User: I have a nanobody designed against small ribosomal subunit protein bS6 from Aneurinibacillus aneurinilyticus.

Target: MKCEFRIATCETGSLLVPYIIWGRLDQKEVNSMRKYEVMYILRPDLQEEATKANVERFSNVITEDGGEMEKVTEMGKKRLAYEIDDHREGFYVLMNFQSEPQAVNEMERLMKISDDVIRYLVVREDEK

Starting design: EVQLVESGGGLVQAGGSLRLSCVASGIIDEDSLLAWYRQPPGNERDWVATILLSVKEYADSVKGRFTVSRDNAKNTLYLQMNSLEPEDTATYYCWDNETDIWGQGTLVTVSS

The predicted pose of the binder on its target:
């Protein structure tokens, strides 16, 4: 639909339009995969089954939205560097994946409302 | 046994920079969680920064000024401290989560 206003009309790829003034394709939003690294911390008192269910749940949020999971690392129970919600330990999980931003937004929303996630951090690798 | 030794502390004027090092004298797993803490004179030890693989986390008071990094080949954890303020005056400690071992500390004094 959208051409830059300085690009008058859009034509098919078969023809080169001399006026594609639409050097303003600044509005052409292309859903693109971005690389993310997410660390999240689960409550330390979860049973192994519940831990595994959470790992699957958050991985599925990414893959069901068309993301590509590169690696999921269950790093295990670790002492926290600082206390979170009266916990001094937590179960750390690291995910490396590529996805559109909307998948990460949904994952964050679900993590925020989860009783099992006590902390998460999202790093976009294209901003490193 | 793992031992941690901090170095790089000293006296610096406000606005200055220092780079702290923490060298481990043993094998630390590459995926071990490492952290920096500091203890201002007469106060409790406060968390400063954590690094786990490529994920880094900072206390609000140091975000944007301090950078944590590690060099696994050298078994060394670093803390780059920029734009130092007198409130950053403290003994700085490194900590290895896996072993729960602390270093002996390196003193940083920031003068106004």

How does it sit?

Reply: The structures, like every change in binding, are computed and not measured. Numbering is sequential along each chain, without an antibody scheme.

The binder's CDR2 lies across target strands bearing Glu37, Met39, Leu94 and Leu121, and reaches Tyr82 and Arg119. CDR1 meets the target's Met75, Lys78 and Tyr92, while CDR3 gathers around its Arg79. The binder's framework residues Tyr37 and Trp47 rest against a target loop at Ala81.

User: What does L52F do in CDR2?

Reply: It is predicted to be damaging. The binder's Leu52 sits against the target's Met39, Met75 and Tyr92. Phenylalanine keeps all three and adds Lys78, so the contacts do not explain the setback. Leucine stays.

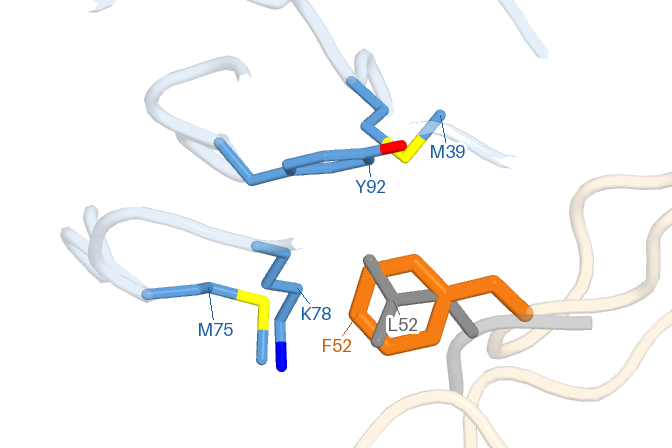
L52F with target Met39, Met75, Lys78 and Tyr92, showing the old side chain in gray, the new in orange and the target's residues in blue. Each close-up shows one of several predicted models, with close polar atoms joined by dashes; the discussion ignores those that don't recur across predictions.

User: And V55I, in the same loop?

Reply: This substitution is predicted to be beneficial. The binder's Val55 touches the target's Glu37, Met39 and Leu121, and isoleucine also reaches Val123. Its extra carbon plausibly fills out this largely nonpolar patch. The variant becomes the best design so far.

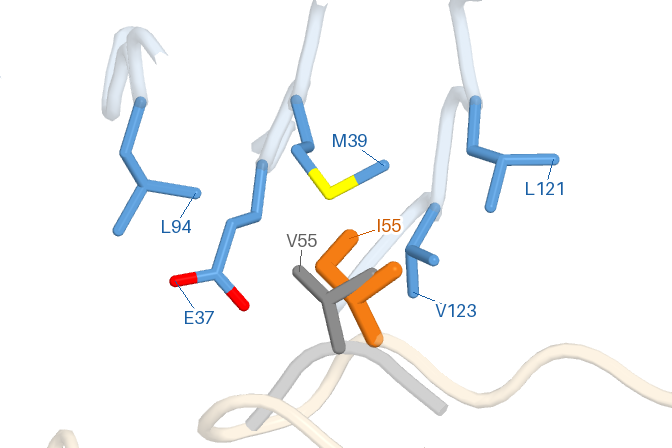
V55I beside target Glu37, Met39, Leu121 and Val123.

User: What about S54V next door?

Reply: It is predicted to be strongly deleterious. The binder's Ser54 hydrogen-bonds to the target's Glu37, whereas valine can only lean against it. The binder's Leu53 gains contact with target Leu94, but that apparently cannot make up for taking a partner away from the carboxylate. Serine is kept.

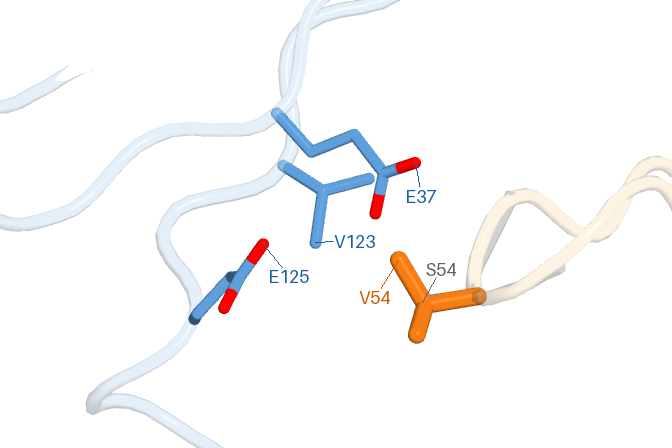
S54V near target Glu37, Val123 and Glu125.

User: How does L53N fare, also in CDR2?

Reply: The prediction is that it is advantageous. In the best design so far, Leu53 only grazes the target's Glu37 and Leu94. Asparagine settles against Glu37 and hydrogen-bonds to it, and an amide probably suits that acid better than a hydrocarbon does. Asn53 is carried forward alongside Ile55.

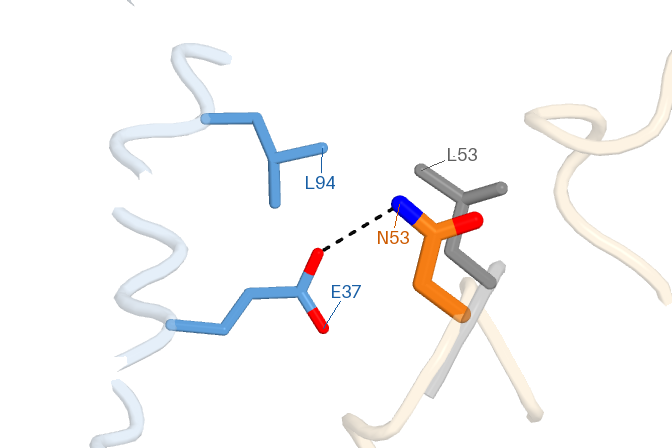
L53N with target Glu37 and Leu94.

User: What happens with S54W?

Reply: Tryptophan is predicted to be damaging here. The binder's Ser54 bonds to target Glu37 through both backbone and side chain. Tryptophan keeps the backbone bond and lies against the target's Glu37 and Glu125, but the added surface seems a poor trade for the hydroxyl. It is not adopted.

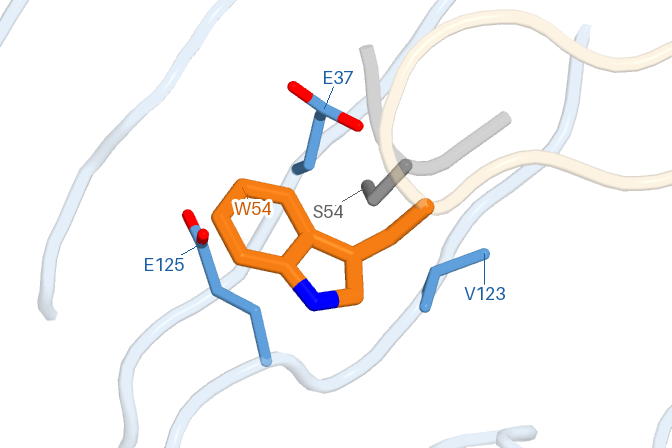
S54W next to target Glu37, Val123 and Glu125.

User: Further along CDR2, what of E57P?

Reply: It is predicted to be severely damaging. The binder's Glu57 forms a salt bridge with target Arg119, hydrogen-bonds to Tyr82, and rests on Tyr82 and Leu121. Proline retains only the Leu121 contact. Losing both polar links is the likely cause, though proline also constrains the backbone. Glutamate stays.

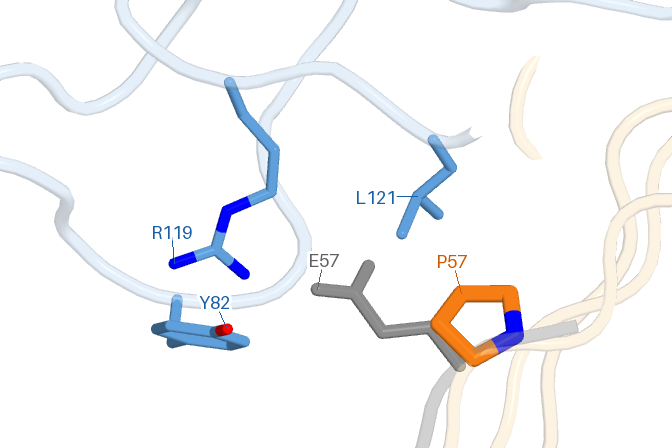
E57P with target Tyr82, Arg119 and Leu121.

User: And S54K+I55W together?

Reply: The pair is predicted to be highly deleterious and is dropped. The binder's Lys54 gains a salt bridge to target Glu125 but gives up serine's side-chain bond to Glu37. Trp55 keeps the target's Met39 and Leu121 and trades Glu37 and Val123 for Tyr92. The binder's Asn53 also lets go of Glu37, although positions 31, 33 and 52 gain contacts. A loosened hold on Glu37 could explain the result, but neither substitution can be blamed alone.

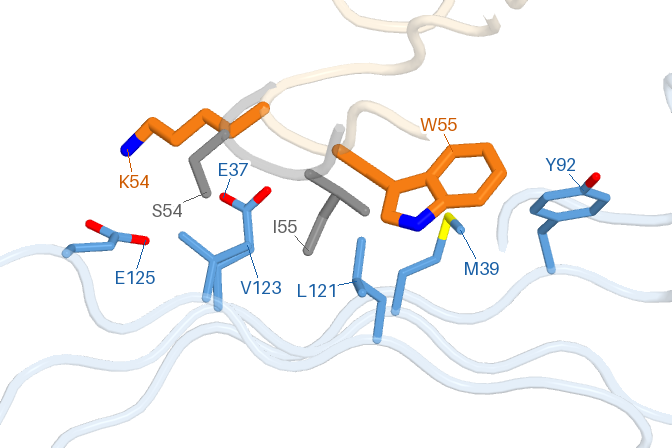
S54K+I55W among target Glu37, Met39, Tyr92, Leu121, Val123 and Glu125.

User: What does S54D give?

Reply: A variant in which the change is predicted to be deleterious. Aspartate keeps the backbone bond to target Glu37 but puts a negative charge near both Glu37 and Glu125. Repulsion may contribute, yet what every replacement shares is the loss of serine's side-chain hydrogen bond. The binder keeps Ser54.

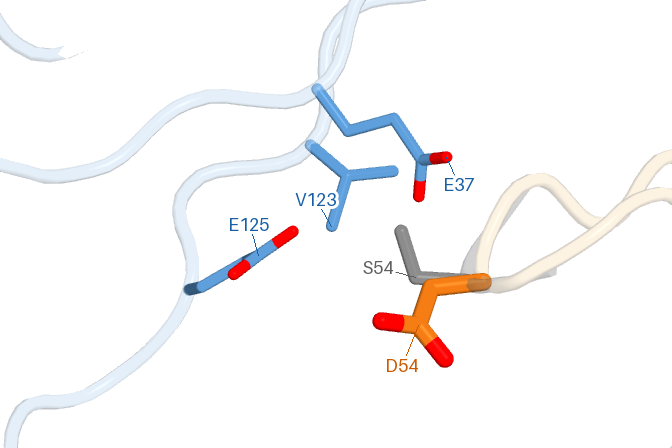
S54D near target Glu37, Val123 and Glu125.

User: How about L33I+N53K, spanning CDR1 and CDR2?

Reply: Together they are predicted to be beneficial. The binder's Ile33 keeps leucine's contact with target Tyr92 and adds Met75. Lys53 replaces asparagine's hydrogen bond to Glu37 with a salt bridge, and its long chain lies on target Leu94. Both fuller packing and charge pairing could help, and their shares cannot be separated. With Ile33, Lys53 and Ile55, this is now the best design so far.

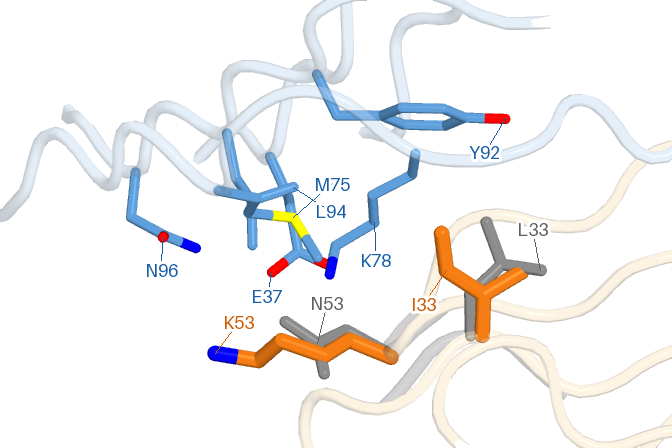
L33I+N53K with target Glu37, Met75, Tyr92 and Leu94.

User: In CDR3, what does W95S do?

Reply: It is predicted to be damaging. The binder's Trp95 covers the target's Arg79 and Ala81, while serine makes no lasting contact. The binder's Asn97 picks up Ala81 and its Glu98 picks up Lys78, but these apparently cannot replace a broad ring. Tryptophan remains.

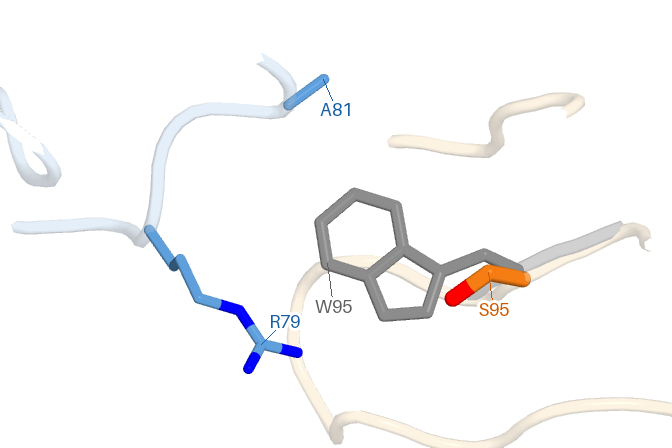
W95S beside target Arg79 and Ala81.

User: And D31Y+D100G, in CDR1 and CDR3?

Reply: The combination is predicted to be neutral. The binder's Asp31 hardly reaches target Met75, whereas tyrosine hydrogen-bonds to Lys71 and touches Thr73 and Leu94. Meanwhile Gly100 loses aspartate's salt bridge to target Arg79 and most of its contact there. A gain may cancel a loss, or both may matter little. Neither is carried forward.

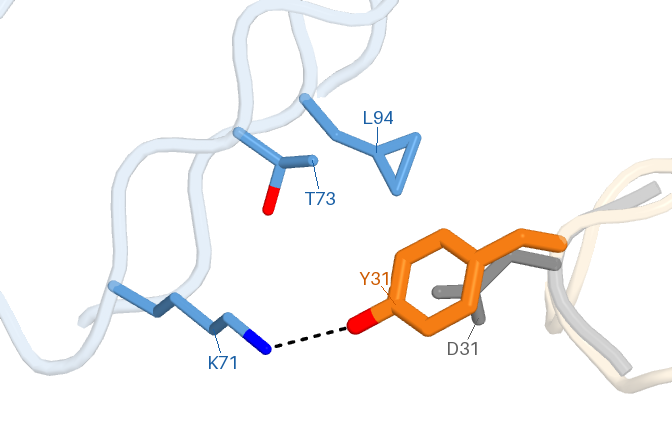
D31Y, from D31Y+D100G, with target Lys71, Thr73 and Leu94.

User: What is the result of E57I?

Reply: It is predicted to be strongly damaging. Like proline, isoleucine keeps target Leu121 but loses Tyr82 and Arg119, and the binder's Ile55 also slips off target Val38. Isoleucine lacks proline's backbone constraint, so the missing polar links are the likelier explanation for both. Glu57 is retained.

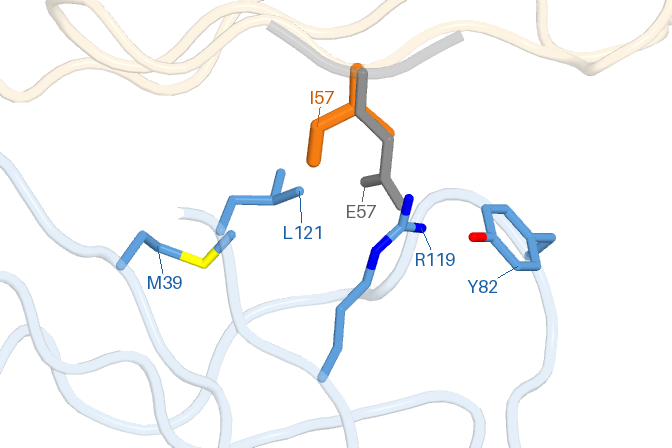
E57I among target Met39, Tyr82, Arg119 and Leu121.

User: What about E98Y in CDR3?

Reply: This one is predicted to be deleterious and is set aside. The binder's Glu98 only brushes target Arg79, and tyrosine finds no stable partner. Ile55 again loses target Val38, but such small contact changes leave the result largely unexplained.

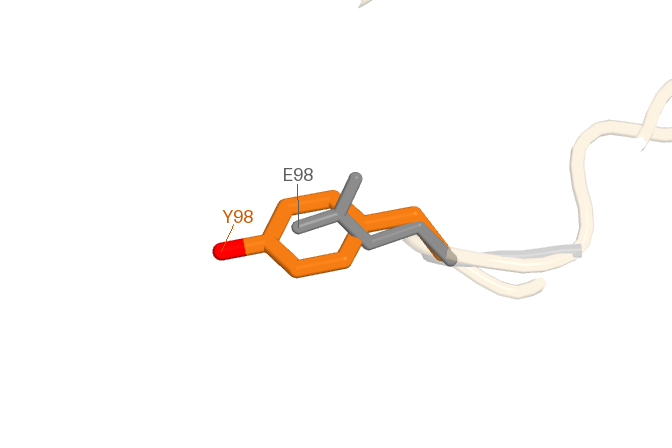
E98Y, with no target residue close enough to be drawn.

User: And K53R, in CDR2?

Reply: Arginine is predicted to be tolerated, with no real gain. It preserves lysine's salt bridge to target Glu37 and its contact with Leu94. It packs more against Glu37 but also comes near the like-charged target Lys71. Either long, positive side chain seems to serve, and Lys53 stays.

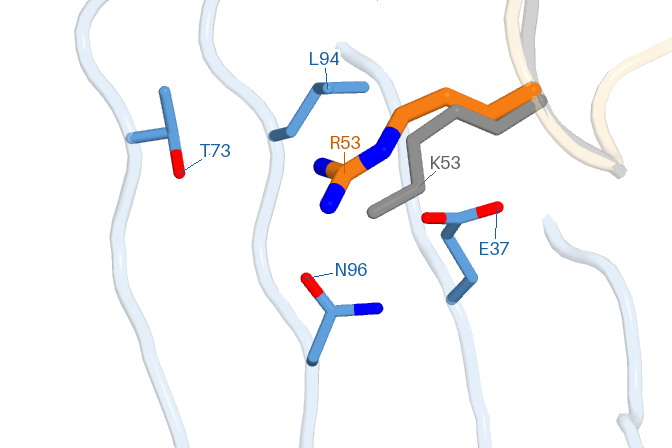
K53R with target Glu37, Thr73, Leu94 and Asn96.

User: How does N97H fare in CDR3?

Reply: It is predicted to be very damaging. The binder's Asn97 holds target Arg79 in two ways, with a hydrogen bond from its own backbone and one to the arginine's backbone. Histidine keeps only the latter and leans on target Lys78, while the binder's Trp95 loses Ala81. The bulkier ring probably disturbs the loop's fit, so asparagine is kept.

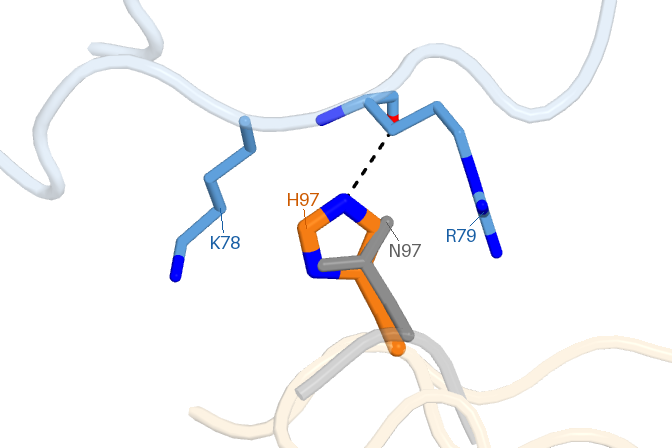
N97H next to target Lys78 and Arg79.

User: What does K53R+I55V do?

Reply: It is predicted to be neutral, so the best design so far stands. The binder's Arg53 makes the same contacts as it does alone. Val55 loses target Val38 but holds Glu37, Met39, Leu121 and Val123, and the binder's Leu52 gains Tyr92. Since K53R alone is also neutral, isoleucine's earlier edge seems to depend on its surroundings, perhaps because valine now reaches Val123 too.

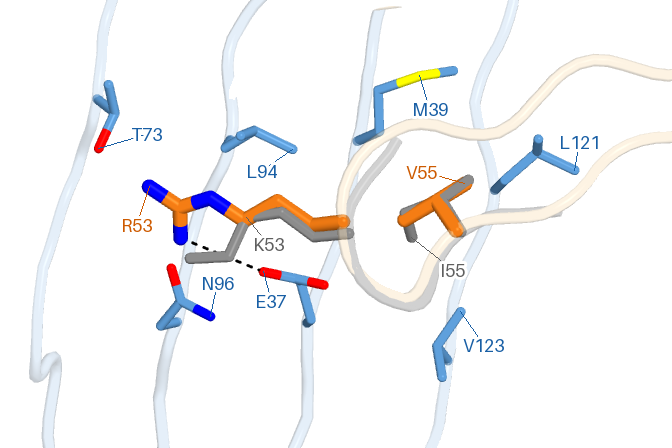
K53R+I55V with target Glu37, Met39, Leu94, Leu121 and Val123.

User: Which design is best overall?

Reply: The one carrying L33I+N53K+V55I. It is predicted to be far better than the start, and its interface is modelled with confidence.

Final design: EVQLVESGGGLVQAGGSLRLSCVASGIIDEDSILAWYRQPPGNERDWVATILKSIKEYADSVKGRFTVSRDNAKNTLYLQMNSLEPEDTATYYCWDNETDIWGQGTLVTVSS

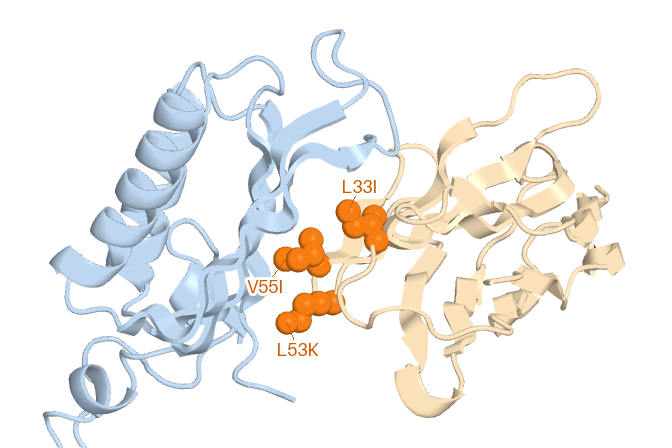
The whole final complex, with the target pale blue, the binder pale orange and the side chains that differ from the start as orange spheres.

User: So what does this target want from a binder?

Reply: The predictions favor well-placed polar partners around a snug nonpolar patch. Target Glu37 is best served by serine at binder position 54, with lysine or arginine at 53. The target's Tyr82 and Arg119 call for glutamate at 57, and its Arg79 and Ala81 for tryptophan at 95 and asparagine at 97. Between them, aliphatic side chains cover the target's Met39, Met75, Tyr92, Leu121 and Val123: isoleucine at 33, leucine at 52, and isoleucine or, in some settings, valine at 55. The binder's Tyr37 and Trp47 also contact Ala81, though their contribution is untested.

The predictions argue against replacing Ser54, removing the carboxylate at 57, shrinking Trp95, or putting phenylalanine at 52, histidine at 97 or tyrosine at 98. On this surface, extra contacts seldom appear to repay a lost hydrogen bond.